The target is the haemophore haem-binding domain-containing protein from Actinomycetes: MTRTTLVSALGGLVAATIAMAPGASAQPDPCSPDAIRGTVDSATSQAQGYLDTHPGADQAVTAAKGQPRPVAEANLRGYFTANPQEYYDLRGILAPIGDTQRQCNVTVLPPELASAYDTFMAG
The starting binder is a nanobody, numbered here straight along its chain: DVQLQASGGGSVQAGGSLRLSCVASQNILDFYLMGWYRQVPGSQRERVALIGLVLIEYAGSVEGRFTISRDNAKNSIYLQMNNLKPEDSAVYYCRASLFSSYWGQGTQVTVSS

The two are predicted to dock like this:
């Protein structure tokens, strides 16, 4: 009587509240502005964490900021040629940025970084 | 070439509040992951709060007490620190990152019991 009926009624209310839960099925578009921004946030957060635990790579990338581009490119190539696992790891971490740019036909990197990104990803 | 200027530190009694500010020298907040870190002498820097384009994260020790925010028109991020505790005493640094990181100069926060 009351015990069984109350459980059934509460089950119905729980189903109704789950139907009001935001977000999960309301954002199917991988190319919405929020989805693109989320991809960039995730990739940059992982890159930041990787460099924080790999001081040689962090130092090489940091030093490149103060160098003319030909010098920066040569020095980064030298470091990552000597440390190929770190190159492969970072390439994989950063790949979603390029993937989302191609999939969604957008540009998310500032112009000065877009060229450096393309060079880095090419190898 | 990106410069970050942190300010707003100071001395305060336990339970008090402070608001830190970090101003970037150029309009980068639409693309960069920004954050606040802190360091006590003899320890590594620890991440306090992180703000991306849509993501916000906090260290567990500050969640519910600290709030990170961004004002893109002013090229600034902020850290509102409420209910401060002596263990929050540290030098606080702002950070901006896309592929490489830029660090601001630290601002000292001292919380007296």
């Amino acid at each position: 009587m009351t015990r069984t009926t109350l459980v059934s009624a509460l089950g119905g209310l729980v189903a109704a509240t789950i139907a009001m839960a935001p977000g999960a099925s309301a954002q199917p578009d991988p190319c919405s502005p929020d989805a693109i921004r989320g991809t960039v946030d995730s990739a940059t957060s992982q890159a930041q964490g990787y460099l924080d635990t790999h001081p040689g790579a962090d130092q090489a990338v940091t030093a490149a900021k103060g160098q003319p581009r030909p010098v920066a490119e040569a020095n980064l190539r030298g470091y990552f040629t000597a440390n190929p696992q770190e190159y492969y790891d970072l390439r994989g971490i950063l790949a979603p940025i390029g993937d989302t740019q191609r999939q969604c036909n957008v540009t998310v990197l500032p112009p000065e970084l877009a060229s450096a990104y393309d060079t880095f990803m090419a190898g | 070439d990106v410069q970050l200027q942190a300010s707003g530190g100071g001395s305060v009694q336990a339970g008090g509040s402070l608001r830190l500010s970090c101003v970037a020298s150029q309009n980068i907040l639409d693309f960069y992951l920004m954050g606040w870190y802190r360091q006590v002498p003899g320890s590594q820097r620890e991440r306090v709060a992180l703000i991306g384009l849509v993501l916000i994260e906090y260290a567990g020790s500050v969640e519910g007490r600290f709030t990170i925010s961004r004002d893109n028109a002013k090229n600034s991020i902020y850290l509102q620190m409420n209910n401060l505790k002596p263990e929050d005493s540290a030098v606080y640094y702002c950070r901006a990152s896309l592929f490489s990181s830029y660090w601001g100069q630290g601002t000292q926060v001292t919380v007296s019991s």
Every structure and every binding outcome described here was generated by a prediction model, and none was measured.

In the starting binder, Y32 and L33 sit in CDR1 and Y102 in CDR3. Y32 only grazes the target's L113, L33 lies against the target's T44 and S45, and Y102 rests on the target's K65. What verdict would you give Y32R+L33A+Y102F for binding the target?

Unfavourable; predicted binding goes down by a large margin, and the starting binder remains the parent. The model cannot settle on where this variant sits, so there are no new contacts to read. One plausible factor is that alanine is much smaller than leucine and would leave less surface against T44 and S45. But the three swaps came together, so none can be singled out.

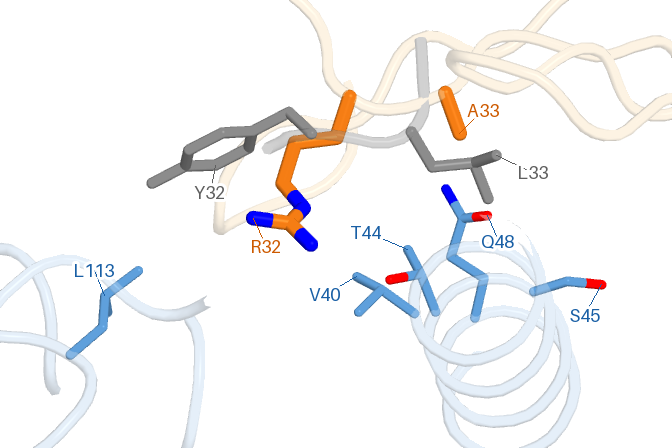
Close-up of the Y32R and L33A swaps, with the old side chains in gray, the new ones in orange, and the target's V40, T44, S45, Q48 and L113 in blue. The close-ups each come from a single predicted structure, whose polar contacts are dashed; a bond that most other predictions lack is treated as absent in the text.

Now take the CDR3 position alone. Y102 in the parent rests on the target's K65, and the swap is Y102W. Would you please tell me where this variant stands relative to the parent in terms of binding the target?

Ahead of it, by the model's prediction, and Y102W is carried forward into the parent. W102 still rests on K65, so the contact is the same in kind. Tryptophan is a larger aromatic than tyrosine, and it probably offers the lysine side chain a broader face.

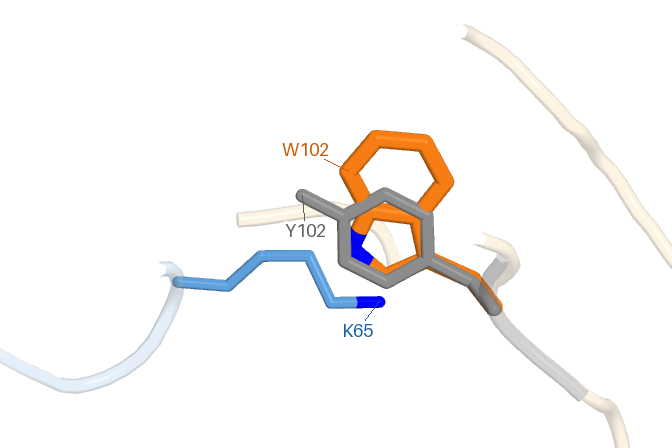
Close-up of the Y102W swap beside the target's K65.

The next variant is L53Y+L98D+S100I. In the parent, L53 in CDR2 packs against the target's R37, V40 and D41, and its backbone hydrogen-bonds to D41. In CDR3, L98 packs on the target's L113, and S100 on V61 and T62. Does this combination improve binding, or is it a liability?

It's a predicted liability, and the parent stands. Y53 keeps R37 and the backbone hydrogen bond but loses V40. D98 forms a salt bridge with K65 in place of its packing on L113, and I100 adds K65 to its contacts. Elsewhere, the binder's S97 loses a hydrogen bond to the target's Q48. Perhaps trading a greasy leucine for a charged aspartate costs more at L113 than the salt bridge returns, though the three swaps cannot be separated.

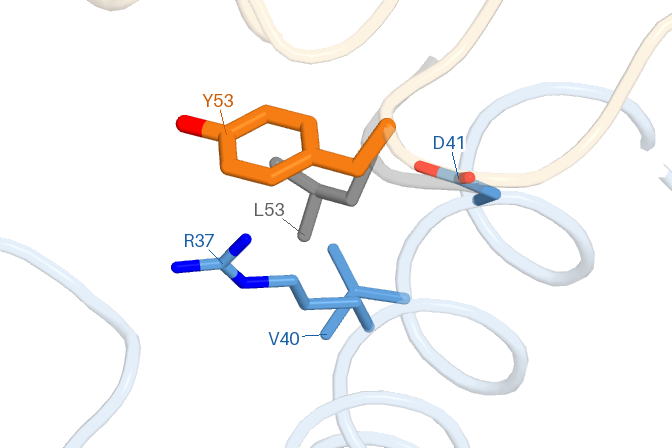
Close-up of the L53Y swap with the target's R37, V40 and D41.

L50, in CDR2, just reaches the target's Q48 in the parent. The swap is L50F, a larger and aromatic side chain. Would this variant bind the target weaker than the parent, or stronger?

Weaker, most likely, according to the model, so the parent keeps its leucine. The predicted placement of the variant is too uncertain to say what F50 touches, and the contacts therefore offer no explanation.

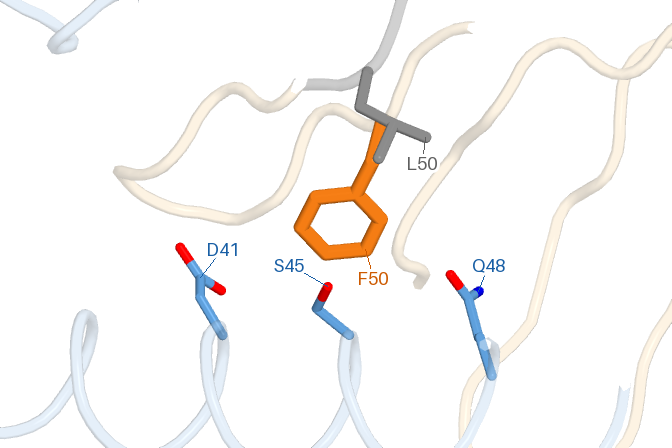
Close-up of the L50F swap with the target's D41, S45 and Q48.

Also in CDR2, L55 packs on the target's D41, and its backbone hydrogen-bonds to the same residue. The swap is L55M, one greasy side chain for another. Would you expect it to loosen this binder's hold on the target?

No, the model expects it to tighten the hold, and L55M joins Y102W in the parent. M55 makes the same two contacts with D41 as before. The visible difference is at the binder's Y32, which now packs on the target's L109. That extra contact may contribute, but position 55 itself does not explain the gain.

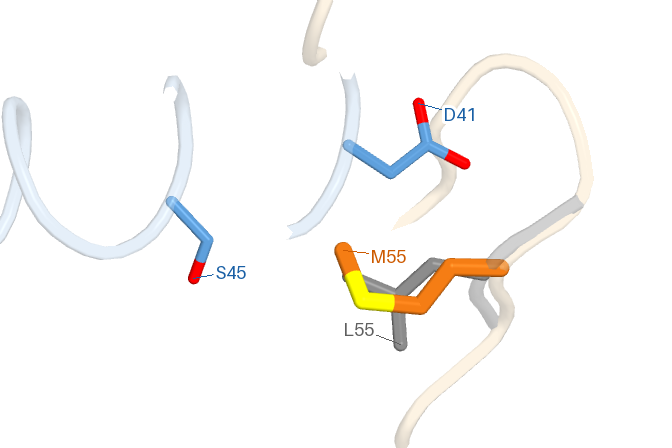
Close-up of the L55M swap with the target's D41 and S45.

With M55 in place, consider L50F once more. L50 in this parent lightly touches the target's S45 and Q48. What verdict would you give L50F for binding the target?

Unfavourable; predicted binding falls a long way, and L50 stays. This time the ring can be placed, and it packs on S45 and Q48. The binder's Y37 also gains a hydrogen bond and packing with D52, and R47 a hydrogen bond to S45. Against that, Y32 loses its packing on T44 and L109 and its hydrogen bond to the backbone of V108. It seems that the bulkier ring gains contacts on one side at the expense of Y32 on the other.

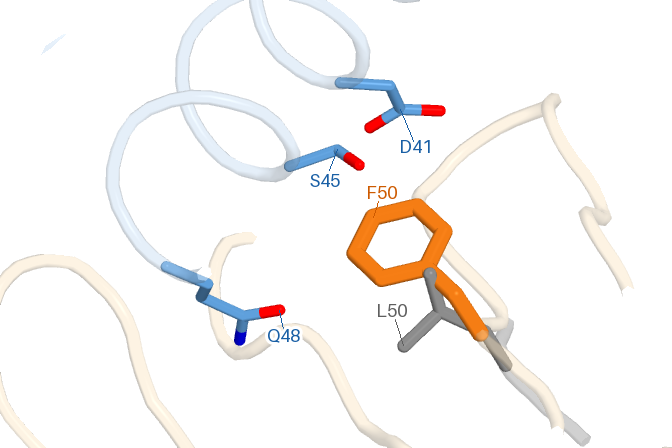
Close-up of the L50F swap, made with M55 present, and the target's D41, S45 and Q48.

F99, in CDR3, packs on the target's T44, L94, I97 and L113. The swap is F99W, aromatic for larger aromatic. Would you please tell me where this variant stands relative to the parent in terms of binding the target?

Far behind it, in the model's ranking, so F99 stays. W99 still packs on L94 and L113 and picks up Y117, but it no longer touches T44 or I97. The likely reason is size: tryptophan may simply be too large to fit here as phenylalanine does.

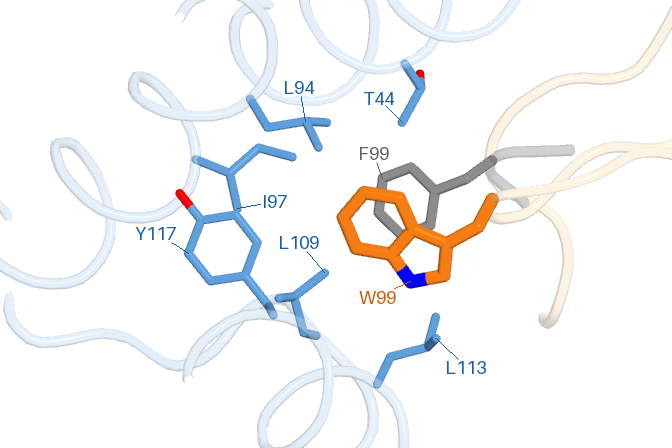
Close-up of the F99W swap with the target's T44, L94, I97, L109, L113 and Y117.

The next variant is L33N+L50F+F99L. In the parent, L33 packs on the target's T44, S45 and Q48, L50 lightly touches S45 and Q48, and F99 packs on T44, L94, I97 and L113. Does this combination improve binding, or is it a liability?

It is predicted to improve binding, and all three swaps enter the parent beside Y102W and L55M. N33 hydrogen-bonds to T44 and Q48, F50 packs on D41 and S45, and L99 keeps only L113. Y37 again gains its hydrogen bond and packing with D52, and R47 hydrogen-bonds to the backbone of S45. Y32's packing on T44 and a hydrogen bond from S100 to K65 are lost. Asparagine is polar, like T44 and Q48, which probably suits it to this spot. The gain still belongs to the trio, since L50F without the other two was predicted to hurt.

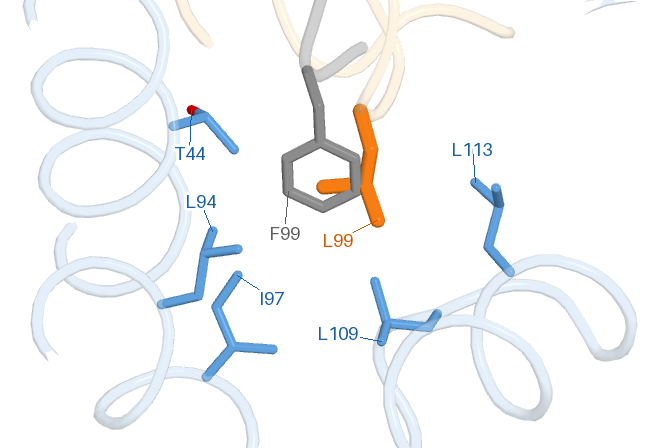
Close-up of the F99L swap with the target's T44, L94, I97, L109 and L113.

F50 now packs on the target's D41 and S45. The swap is F50S, a small polar side chain for a large ring. Would this variant bind the target weaker than the parent, or stronger?

Weaker, most likely, and by a large predicted margin; F50 is kept. The model gives no dependable position for S50. Serine is far too small to replace the ring's packing, which is a reasonable explanation. In this parent, then, the large side chain appears to matter.

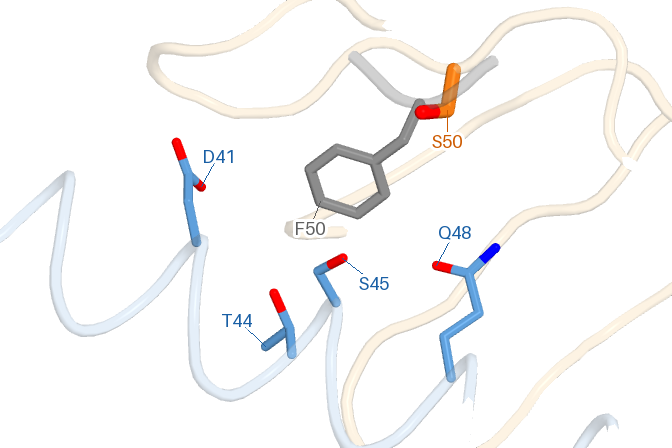
Close-up of the F50S swap with the target's D41, T44, S45 and Q48.

Y32, in CDR1, packs on the target's V40 and L109, and its side chain hydrogen-bonds to the backbone of V108. The swap is Y32K. Would you expect it to loosen this binder's hold on the target?

Yes, the model expects it to loosen greatly, and Y32 stays. K32 finds no lasting contact and the whole binder shifts. N33 loses its hydrogen bonds to T44 and Q48, though it now packs on T44, and L53 loses V40. R95 gains a salt bridge with the target's D58, which evidently does not compensate. Lysine has no aromatic ring to lay against V40 and L109, and that is the likeliest cause.

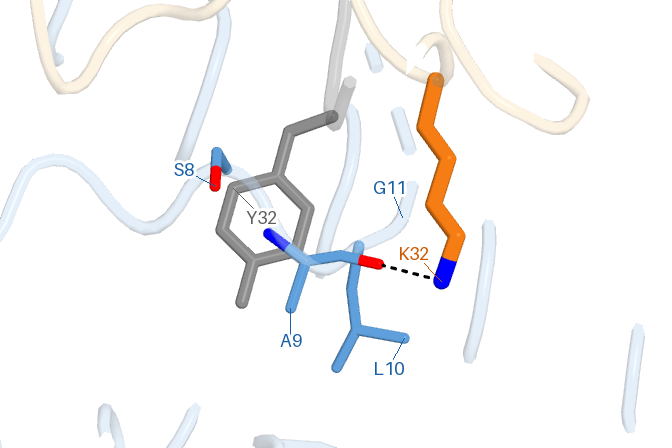
Close-up of the Y32K swap, with the old binder laid onto the new pose, and the target's S8, A9, L10 and G11.

Three CDR2 swaps come next: G52D+L53R+E57P. G52 only brushes the target's D41. L53 packs on R37, V40 and D41 and hydrogen-bonds to D41 through its backbone. E57 hydrogen-bonds to S45. What verdict would you give this variant for binding the target?

Unfavourable; predicted binding drops sharply, and the parent is unchanged. The model has no reliable arrangement for the variant, so its contacts are unknown. A possible reason is like charge meeting like: D52 would sit near the target's D41, and R53 near its R37. Which of the three swaps does the most harm cannot be told.

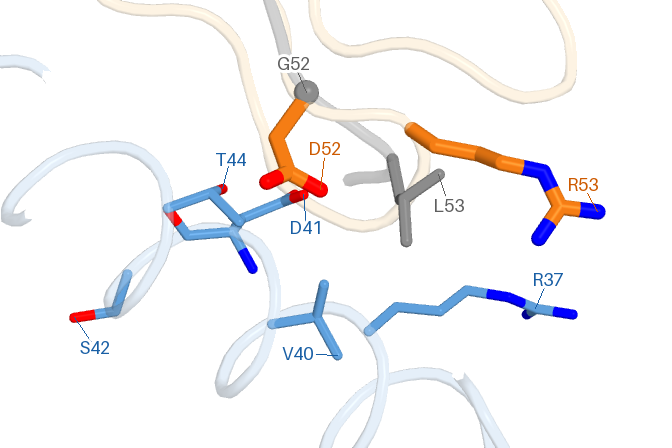
Close-up of the G52D and L53R swaps, with the variant laid onto the earlier design's pose, and the target's R37, V40, D41, S42 and T44.

Back at Y32, with its packing on the target's V40 and L109 and its hydrogen bond to the backbone of V108, the swap is Y32Q: polar, but uncharged. Would you please tell me where this variant stands relative to the parent in terms of binding the target?

Far behind it, by prediction, so the tyrosine remains. Q32 holds on to nothing steadily, and the binder moves. N33 trades its hydrogen bond to T44 for packing there, L98 also reaches T44, L53 loses V40, and R95 loses its packing on Q48. Glutamine carries no charge, so the charge on lysine cannot be the whole story; the missing ring is an explanation that fits both.

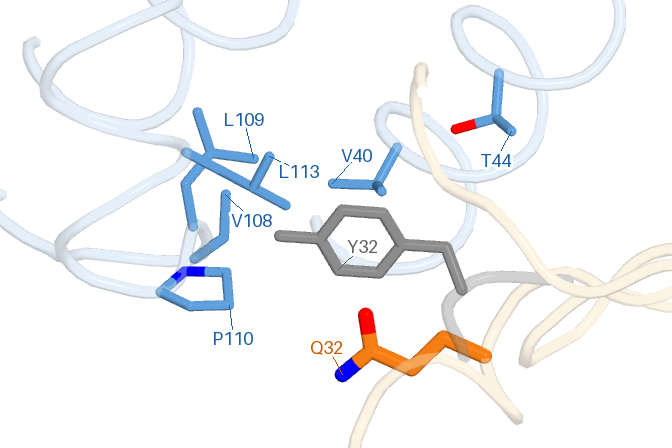
Close-up of the Y32Q swap with the target's V40, T44, V108, L109, P110 and L113.

W102 in the parent rests on the target's K65. The swap is W102Q. Does it improve binding, or is it a liability?

It's a serious liability in the model's view, and W102 stays. Q102 has no stable contact with the target. Y32 loses L109 and the backbone of V108, and N33 loses its hydrogen bond to Q48. R95 gains a salt bridge with D58, while S97 packs on Q48 and L98 on T44. Glutamine lacks the broad aromatic face that covered K65, which probably accounts for much of the loss.

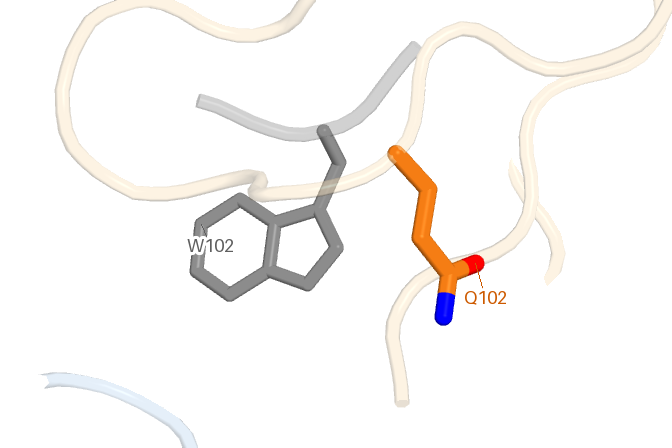
Close-up of the W102Q swap, with the old binder laid onto the new pose and no target residue near enough to be drawn.

One more side chain at position 32: Y32M, greasy but not aromatic. The parent's Y32 packs on the target's V40 and L109 and hydrogen-bonds to the backbone of V108. Would this variant bind the target weaker than the parent, or stronger?

Weaker, most likely, and the predicted drop is large; Y32 is kept. M32 makes no lasting contact, N33 loses its hydrogen bond to Q48, and L53 loses its packing on V40 and D41. Methionine is greasy enough for V40 and L109, so greasiness alone seems insufficient without tyrosine's ring and hydroxyl.

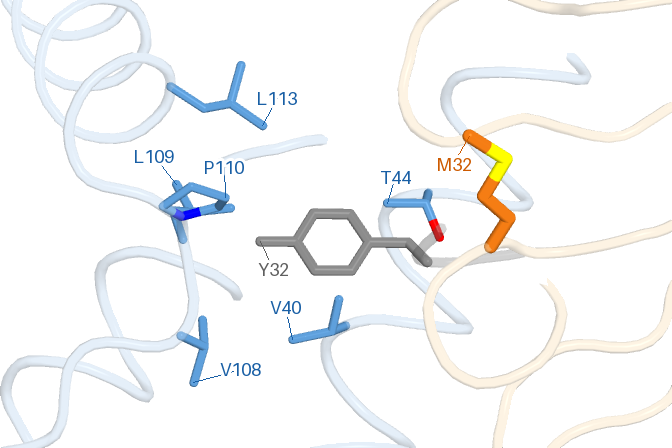
Close-up of the Y32M swap with the target's V40, T44, V108, L109, P110 and L113.

W102 rests on the target's K65, a positively charged residue. The swap is W102E, which brings a negative charge. Would you expect it to loosen this binder's hold on the target?

Yes, the model expects it to loosen badly, and the tryptophan remains. E102 forms no steady contact, not even with K65, and the binder shifts. Y32 loses L109 and the backbone of V108, and N33 swaps its hydrogen bond to T44 for packing. R95 gains a salt bridge with D58, and the backbone of L98 a hydrogen bond to Q48. As with glutamine, the lost aromatic surface is the likely cause, and opposite charge does not make up for it.

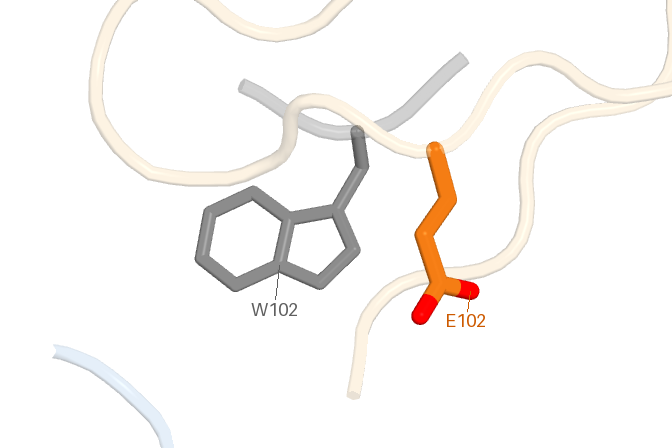
Close-up of the W102E swap, with the old binder laid onto the new pose and no target residue near enough to be drawn.

L53 packs on the target's R37, V40 and D41, with its backbone hydrogen-bonded to D41. The swap is L53N, smaller in reach and polar. What verdict would you give it for binding the target?

Unfavourable; predicted binding goes down by a large margin, and L53 stays. N53 keeps R37 and the backbone hydrogen bond, but loses V40 and its packing on D41. Y32's contacts with L109 and the backbone of V108 also go, as does N33's hydrogen bond to Q48. A polar side chain is probably a poor partner for V40, and the surviving backbone bond is not enough.

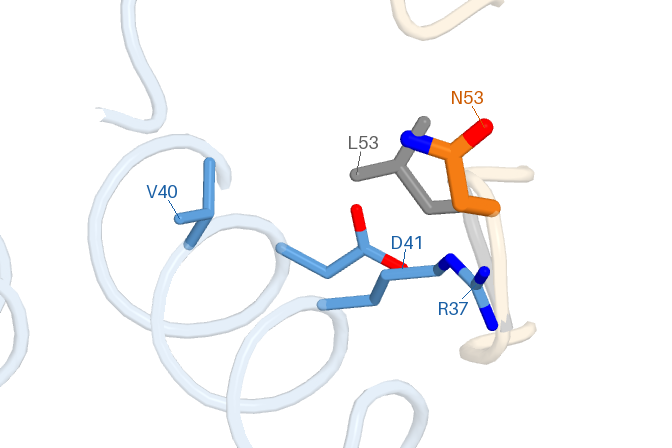
Close-up of the L53N swap with the target's R37, V40 and D41.

The best design overall is therefore the parent that carries L33N, L50F, L55M, F99L and Y102W, predicted to bind far better than the starting binder: DVQLQASGGGSVQAGGSLRLSCVASQNILDFYNMGWYRQVPGSQRERVAFIGLVMIEYAGSVEGRFTISRDNAKNSIYLQMNNLKPEDSAVYYCRASLLSSWWGQGTQVTVSS

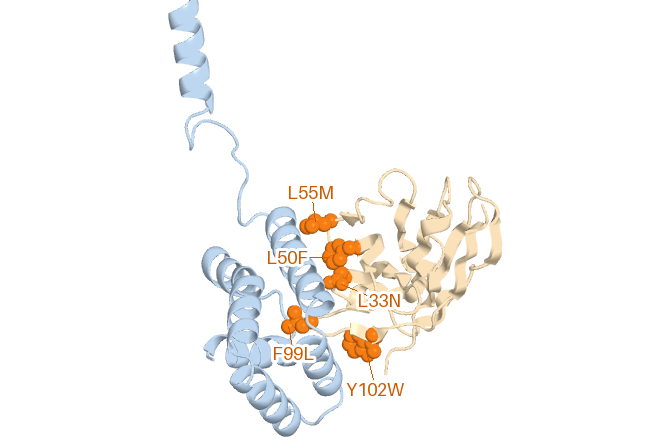
The whole final complex, with the target in pale blue, the binder in pale orange, and the side chains that differ from the start as orange spheres.

What does this target want from a binder? The predictions favor tyrosine at 32, where it meets V40, L109 and the backbone of V108; lysine, glutamine and methionine each fail there. They favor a broad aromatic at 102 over K65, with tryptophan ahead of tyrosine, and neither a polar nor an acidic replacement serves. At 53 they favor leucine against R37, V40 and D41. Asparagine is poor there, and tyrosine and arginine appeared only in losing combinations.

Other positions depend on their company. Phenylalanine at 50 is favored alongside N33 and L99, where serine is a poor substitute, but not without them. Asparagine at 33 suits the polar T44 and Q48, and leucine at 99 suits L113, though both were seen only as part of that trio; tryptophan at 99 is best avoided. Methionine at 55 is modestly supported by a single swap, for reasons the contacts leave open.

Finally, the backbone hydrogen bonds from 53, 54 and 55 to D41, and from 101 to K65, look worth preserving, but the variants at 53 suggest that they cannot carry the interface alone. Nor can a new salt bridge: those gained to K65 or D58 came only in variants predicted to bind worse.